# Fitting a nanobody to a cupin barrel

How can a binder satisfy charged groups and cover nonpolar ones when they lie side by side? That is the problem at this site on a Cupin 2 conserved barrel domain-containing protein from Alphaproteobacteria. Its strands present glutamate, arginine and lysine, while nearby loops offer proline, phenylalanine, methionine and exposed backbone.

Target sequence: MDRQTFEAELKRDGYEVATNTTPGVKVNPEHSHPFDVRAMVVQGAITITSGSETVTYKQGDTWDLARGCLHSESYGPEGAVVLFGRKM

Starting nanobody (VHH): QVQLVESGGGLVQAGGSLRLSCAASGYTSRIYDVGWFRQAPGKEREGVAAMDGSDGFTLYADSVKGRFTISRDKGKNTVYLQMDSLKPEDTATYYCAATARERTGSGPFHWGQGTQVTVSS

The predicted pose of the binder on its target:
Amino acid sequence: MDRQTFEAELKRDGYEVATNTTPGVKVNPEHSHPFDVRAMVVQGAITITSGSETVTYKQGDTWDLARGCLHSESYGPEGAVVLFGRKM
Amino acid sequence: QVQLVESGGGLVQAGGSLRLSCAASGYTSRIYDVGWFRQAPGKEREGVAAMDGSDGFTLYADSVKGRFTISRDKGKNTVYLQMDSLKPEDTATYYCAATARERTGSGPFHWGQGTQVTVSS
């Protein structure tokens, strides 16, 4: 999916849109959010672990995380640019 | 175990203000993500406001945007909800929910017992 289409869908569906840039290796330990998240990789890659599932997302890939979903995030040396929406 | 205690509720006239507090106690290193929810009698619990622990970004339900402000005390495990321009439809039990960032990274939500807010016309 292209970035402009995804961003338009986020806004249409009531999400607050933001971009996060992680320049290199990073680990965000397991956590959850009190809001819903929908996200897309614009550049680079991010690995998401939720329960026993581990998935690496690359440019153009999207995912959803419902509020309360426990997950962790990791980034390799190239980091990532992630476009995402947050919604109450 | 982490426990959250809401305080600051009460009776206020329409147009008035209240400030709710949510304090964490028990074993915890720090409140990370936080949300305020509310439930009126006979209604589903709804999200009111949240703060993302990763970047401090704040989110609000449309019904409270511009009137409510979520914030936190730097250096304390306390979160606030400033409620201004209160309306009778804001009457509800208000709950905080928060995660704690542990060294091991575990972060399920913990819920408070609630504090009553009643807005009279």

All structures and binding outcomes here are computed by a model rather than measured. Residues are numbered sequentially along each chain, not by an antibody scheme. Each mutant is compared with its parent, the best design so far.

## 1. Val34Ala

Binder Val34, in CDR1, only grazes target Pro34. What follows from trimming it to alanine?

Predicted binding is stronger, and the mutant becomes the parent. Ala34 remains marginal to the interface, but binder Gly107 gains a backbone hydrogen bond with target Ser32, and binder Pro108 meets target Leu70. Binder Asp33 loses its packing against target His33. The benefit is probably indirect, through a resettling of CDR3.

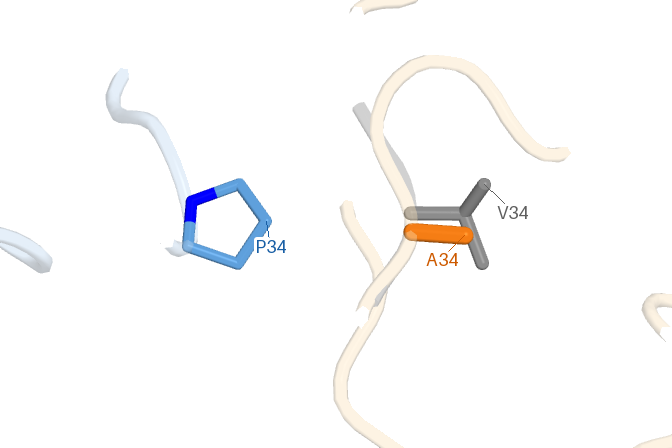
Val34Ala near target Pro34, with the old side chain gray, the new one orange and the target's residues blue. Dashes in these pictures mark polar contacts in a single prediction; the text counts only contacts that most of the models share.

## 2. Asp55Asn

In CDR2, binder Asp55 forms a salt bridge with target Arg86. How does a neutral amide of similar shape compare?

The substitution is predicted to impair binding and is dropped. Asn55 makes no lasting target contact, and binder Asp52 no longer rests against target Phe35. The charge seems to matter here.

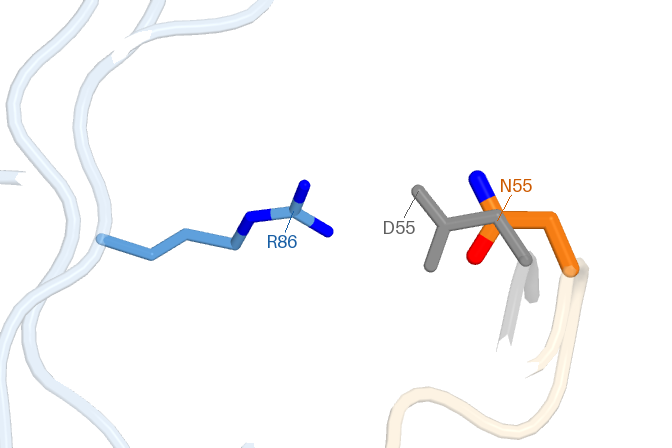
Asp55Asn beside target Arg86.

## 3. Leu59Lys

Binder Leu59, in CDR2, lies against target Glu16, Phe35, Arg86 and Met88. What does lysine do in these mixed surroundings?

It is predicted to be severely damaging, so leucine stays. The model finds no reliable placement for the mutant. Lysine could in principle pair with the glutamate, but burying a positive charge near arginine and nonpolar groups probably costs more.

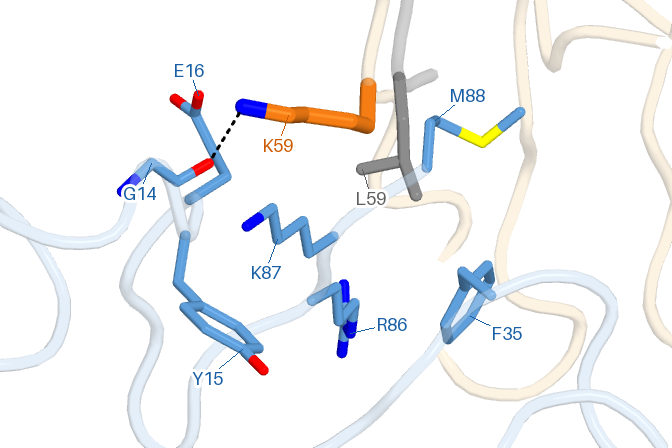
Leu59Lys among target residues including Glu16, Phe35, Arg86 and Met88.

## 4. Asp55Leu

What if binder Asp55, the salt-bridge partner of target Arg86, becomes leucine?

Predicted binding is far weaker, and the parent stands. No dependable bound arrangement emerges. Leucine branches like aspartate but offers neither charge nor side-chain hydrogen bonds, which likely leaves the arginine less well satisfied.

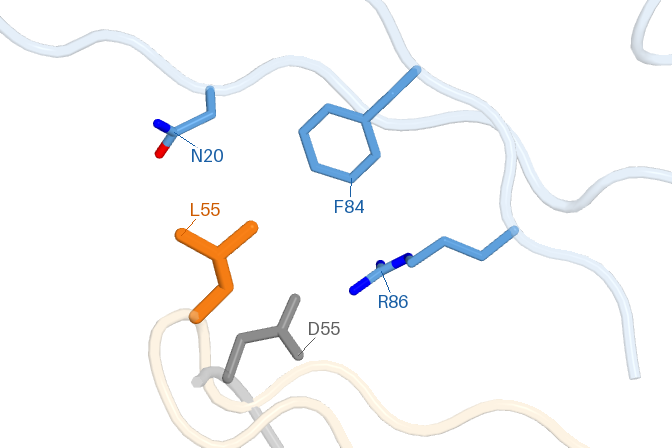
Asp55Leu with target Asn20, Phe84 and Arg86.

## 5. Phe57Ser

The ring of binder Phe57, in CDR2, rests on target Glu16 and Arg86. How does a small polar serine fare against these charged residues?

It is predicted to destabilize the complex greatly and is not kept. The binder's position becomes uncertain. Charged side chains also have hydrocarbon stems, and these may need nonpolar cover that serine cannot give.

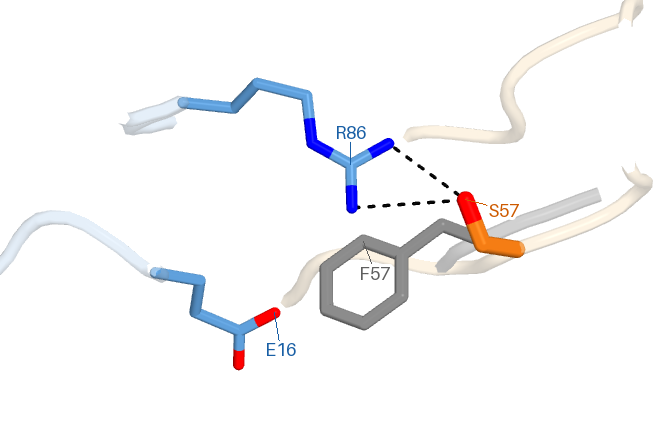
Phe57Ser beside target Glu16 and Arg86.

## 6. Asp55Glu

Binder Asp55 pairs its carboxylate with target Arg86. What happens when glutamate carries that charge one methylene farther out?

The mutant is far inferior by the score, and aspartate remains. The modelled complex is too uncertain to interpret. Charge alone appears insufficient, perhaps because the salt bridge depends on aspartate's shorter reach.

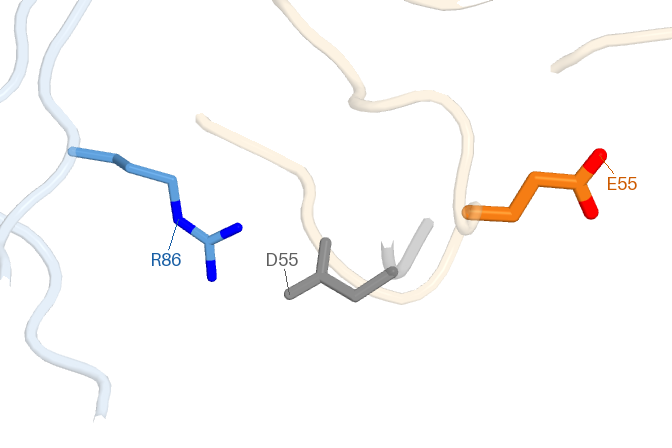
Asp55Glu near target Arg86, with the mutant laid onto the parent's pose.

## 7. Phe57Val

Binder Phe57 covers target Glu16 and Arg86. What is the effect of a compact, branched valine?

The substitution is predicted to improve binding and is carried forward. Val57 touches the same residues, and binder Ala50 gains a contact with target Pro34 relative to the parent. Taken with the serine result, this suggests that the position needs nonpolar surface but not an aromatic ring.

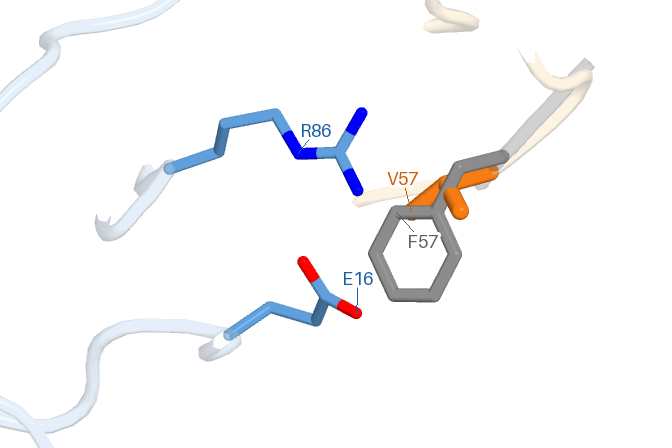
Phe57Val beside target Glu16 and Arg86.

## 8. Asp55Asn

With Val57 now nearby, binder Asp55 still bridges to target Arg86. How does asparagine fare in this parent?

Predicted binding is much weaker, so the parent is unchanged. This time the model cannot place the binder with any certainty. Asparagine is unfavorable in both backgrounds, which supports a role for the negative charge.

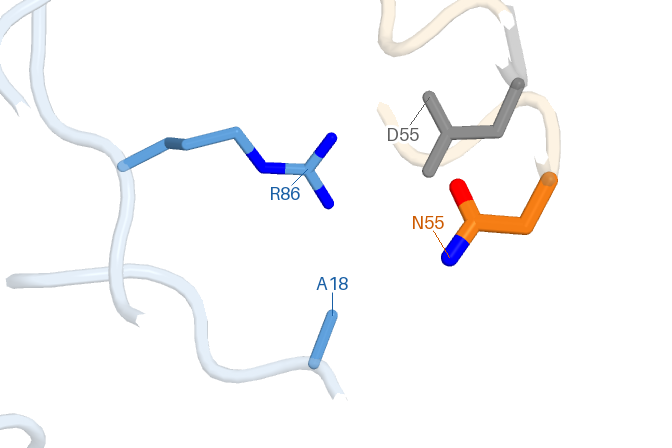
Asp55Asn with target Ala18 and Arg86.

## 9. Ala50Ile

The methyl group of binder Ala50, in CDR2, touches target Pro34 and Met88. What does the larger isoleucine bring?

It is predicted to be highly damaging and is discarded. No trustworthy pose results. Although its chemistry matches these nonpolar neighbors, isoleucine probably needs more room than the site allows.

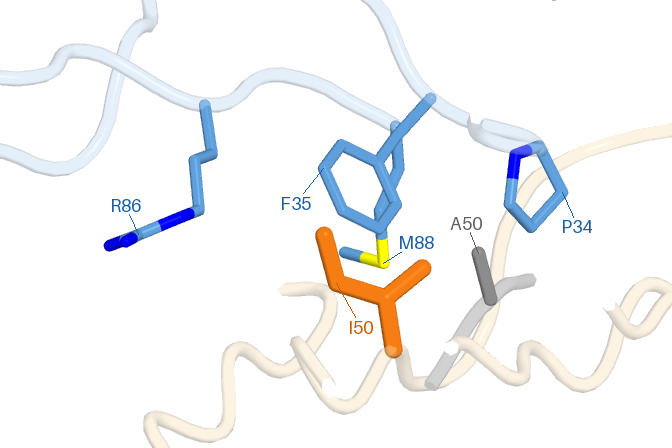
Ala50Ile among target Pro34, Phe35, Arg86 and Met88.

## 10. Gly107His

Binder Gly107, in CDR3, hydrogen bonds through its backbone to target Glu30 and Ser32. What happens when it acquires a histidine side chain?

The substitution is predicted to be tolerated, with no clear gain, and the parent is retained. His107 keeps the Glu30 bond and touches target His31, but loses the bonding to Ser32. Binder Ser106 loses its backbone bond to target Glu30, and binder Pro108 leaves target Leu70. The new packing may offset these losses.

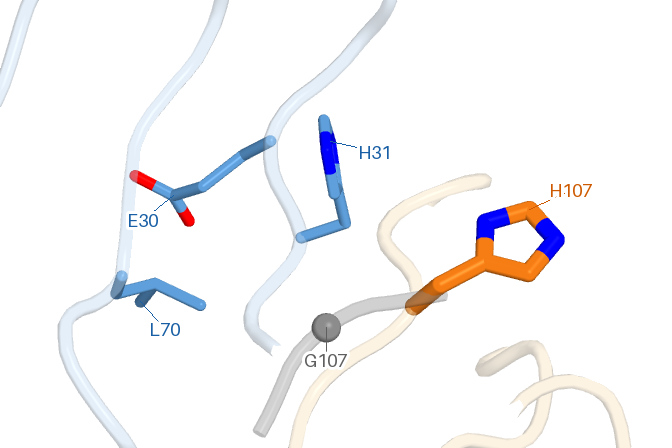
Gly107His with target Glu30, His31 and Leu70.

## 11. Phe109Ile

In CDR3, binder Phe109 lies across target Ser32, His33, Pro34 and Gly68. How does isoleucine compare?

It is predicted to be advantageous and joins the parent. Ile109 keeps these contacts except the one with Ser32, while binder Ala50 loses touch with target Pro34. The contacts alone do not explain the gain, though a smaller aliphatic group may fit these loops more easily.

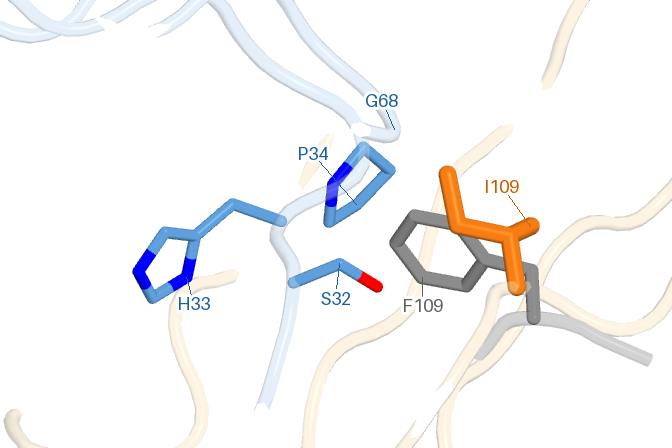
Phe109Ile among target Ser32, His33, Pro34 and Gly68.

## 12. Leu59Phe

Binder Leu59 now contacts target Glu16, Phe35, Arg86, Lys87 and Met88. What comes of placing phenylalanine here?

Predicted binding is weaker, and leucine is kept. Phe59 reaches the same residues, and new packing appears between binder Ala50 and target Phe35 and between binder Asp52 and target Arg86. More contacts need not mean a better fit, and the rigid ring may suit this space less well.

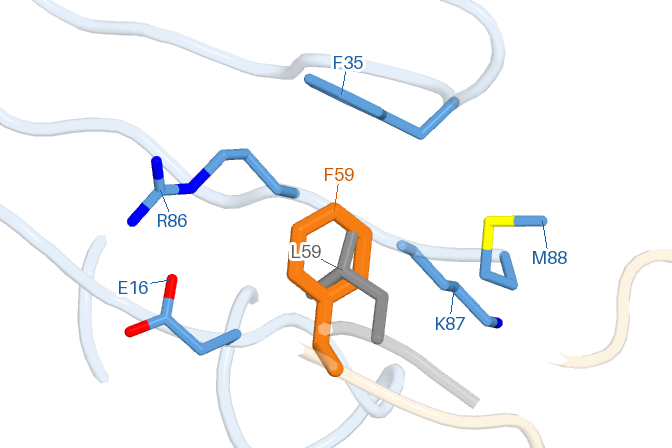
Leu59Phe among target Glu16, Phe35, Arg86, Lys87 and Met88.

## 13. Gly107Asp

The backbone of binder Gly107 bonds to target Glu30 and Ser32. What does an acidic side chain change?

Predicted binding is about the same, so glycine stays. Asp107 preserves those bonds and touches target His31. Binder Ser106 gains packing against target Glu30, while binder Pro108 loses target Leu70. A position that works through its backbone plausibly has some freedom in its side chain.

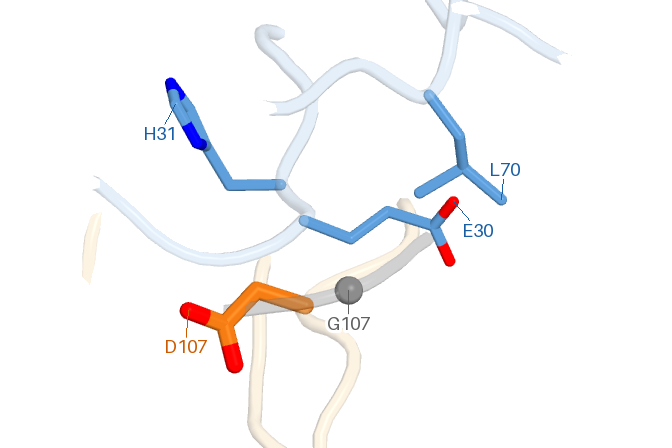
Gly107Asp with target Glu30, His31 and Leu70.

## 14. Leu59Tyr

Binder Leu59 sits between target Phe35 and Met88 and the charged Glu16, Arg86 and Lys87. How does tyrosine, with both a ring and a hydroxyl, fare?

It is predicted to impair binding severely and is set aside. The model settles on no convincing complex. The hydroxyl may add crowding and a desolvation cost to an already awkward ring.

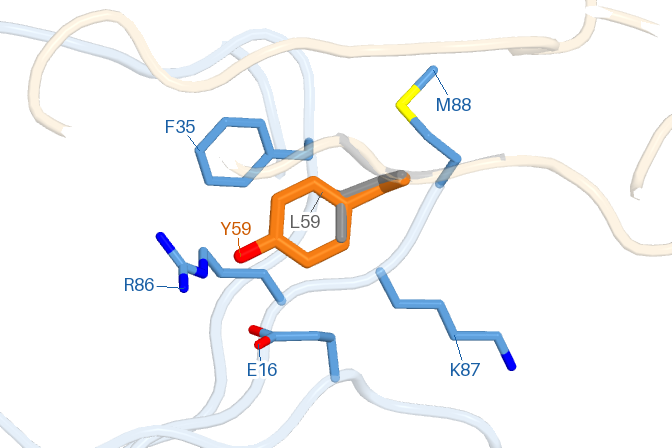
Leu59Tyr laid onto the parent's pose, with target Glu16, Phe35, Arg86, Lys87 and Met88.

## 15. Asp33Leu

Binder Asp33, in CDR1, hydrogen bonds to target His33 and leans on target Pro34. What follows from exchanging it for leucine?

The exchange is predicted to destabilize the complex strongly, and the parent stands. The binding geometry is left unresolved. Leucine's side chain cannot bond to the histidine, a likely cause, although its extra bulk may contribute.

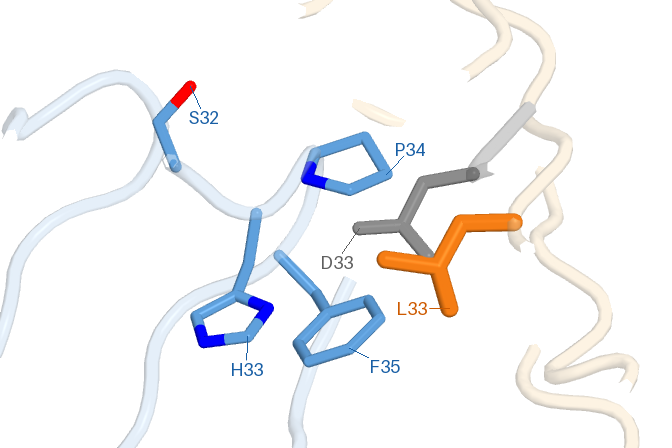
Asp33Leu with target Ser32, His33, Pro34 and Phe35.

## 16. Asp52Ser

Binder Asp52, in CDR2, touches target Phe35 and makes its own salt bridge with target Arg86. What does serine do here?

The mutant is level with the parent by the score and is not adopted. Ser52 still touches Phe35 and now hydrogen bonds to Arg86, while binder Asp33 gains contact with Phe35. A neutral hydrogen bond seems sufficient, perhaps because binder Asp55 still supplies a charge.

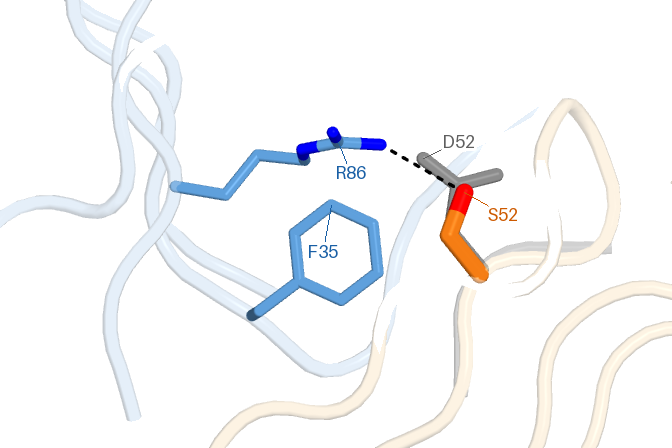
Asp52Ser beside target Phe35 and Arg86.

## 17. Asp55Tyr

What happens if tyrosine replaces binder Asp55 opposite its partner, target Arg86?

Predicted binding is far weaker, and aspartate is retained. Tyr55 instead lies against target Asn20 and Phe84 and hydrogen bonds to target Asn28, Glu73 and Tyr75. Binder Asp33, Ala50 and Asp52 gain packing, but binder Phe37, Val57 and Gly107 lose their links to target Arg67, Glu16 and Glu30, respectively. The new contacts apparently cannot repay the lost salt bridge and the shifted interface.

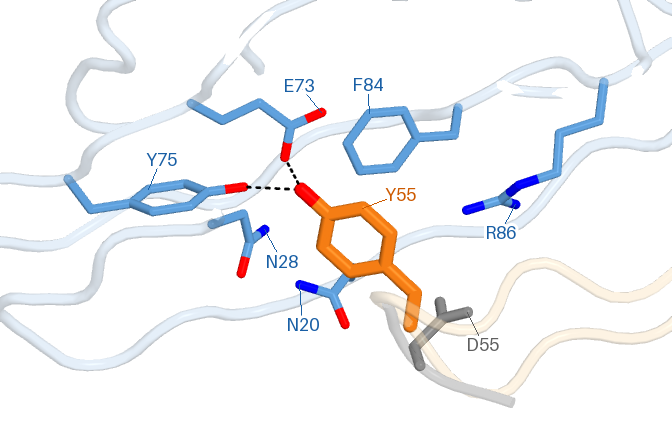
Asp55Tyr with target Asn20, Asn28, Glu73, Tyr75, Phe84 and Arg86, with the parent laid onto the mutant's pose.

## 18. Leu59Trp

Binder Leu59 is surrounded by target Glu16, Phe35, Arg86, Lys87 and Met88. How does tryptophan compare?

This mutant is greatly inferior by the score and goes no further. It has no well-defined bound position. As with the other aromatic residues tried here, excess bulk is a likely cause.

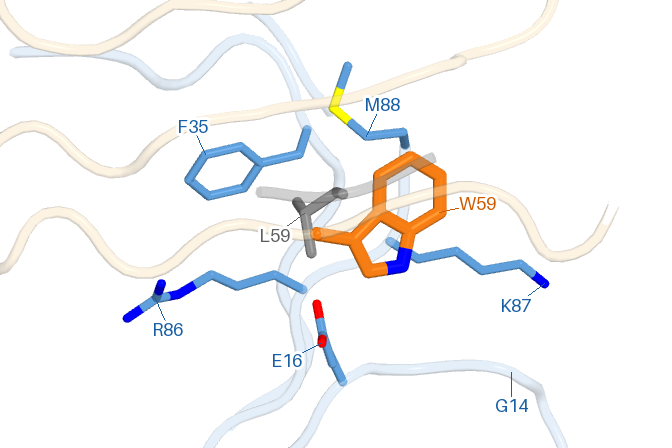
Leu59Trp among target residues including Glu16, Phe35, Arg86 and Met88.

## 19. Asp52Val

Binder Asp52 meets target Phe35 and pairs with target Arg86. What is the effect of valine?

The substitution is predicted to impair binding, so the parent remains. Val52 touches both residues but makes no polar bond to the arginine. Since serine is tolerated, the loss of hydrogen bonding probably matters more than the loss of charge.

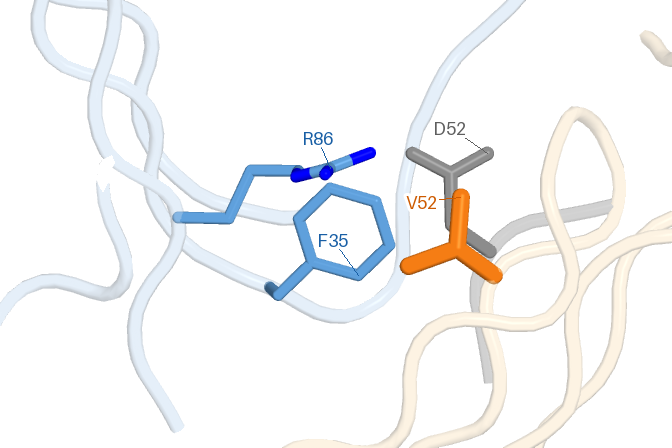
Asp52Val beside target Phe35 and Arg86.

## What this target wants from a binder

The best design carries Val34Ala, Phe57Val and Phe109Ile. Its predicted binding is far stronger than that of the starting nanobody, and its interface is modelled with confidence.

Final sequence: QVQLVESGGGLVQAGGSLRLSCAASGYTSRIYDAGWFRQAPGKEREGVAAMDGSDGVTLYADSVKGRFTISRDKGKNTVYLQMDSLKPEDTATYYCAATARERTGSGPIHWGQGTQVTVSS

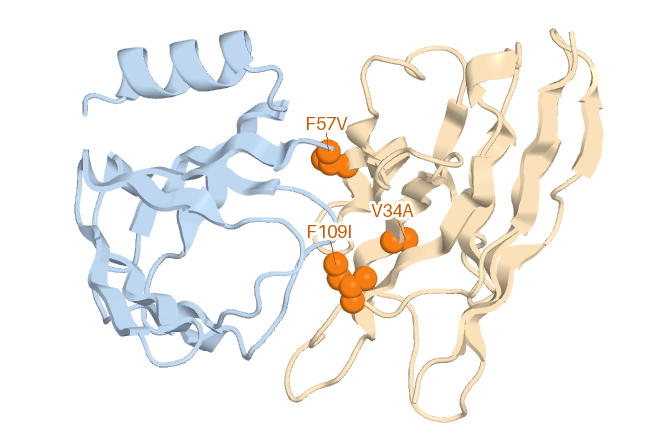
The final complex, with the target pale blue, the binder pale orange and the side chains that differ from the start as orange spheres.

The predictions favor short polar side chains around target Arg86 and His33. Binder position 55 needs aspartate, which outperforms every alternative tried, even glutamate. Position 52 accepts aspartate or serine, either of which bonds to the arginine, and binder Asp33 supplies the hydrogen bond to the histidine.

Around these, the predictions favor nonpolar side chains of modest size: binder Ala50 against target Met88, binder Val57 over target Glu16 and Arg86, binder Leu59 in the mixed patch around target Phe35, and binder Ile109 on target His33, Pro34 and Gly68. Binder Ala34 seems to help indirectly. Framework Phe37 and CDR3 Pro108 add packing, though neither is varied. Binder Ser106 and Gly107 hold the target loop bearing Glu30 and Ser32 through backbone bonds, and position 107 tolerates histidine or aspartate without benefit.

The predictions argue against bulk at binder position 50, aromatic rings or lysine at 59, a small polar residue at 57, and nonpolar replacements for the aspartates at 33, 52 and 55.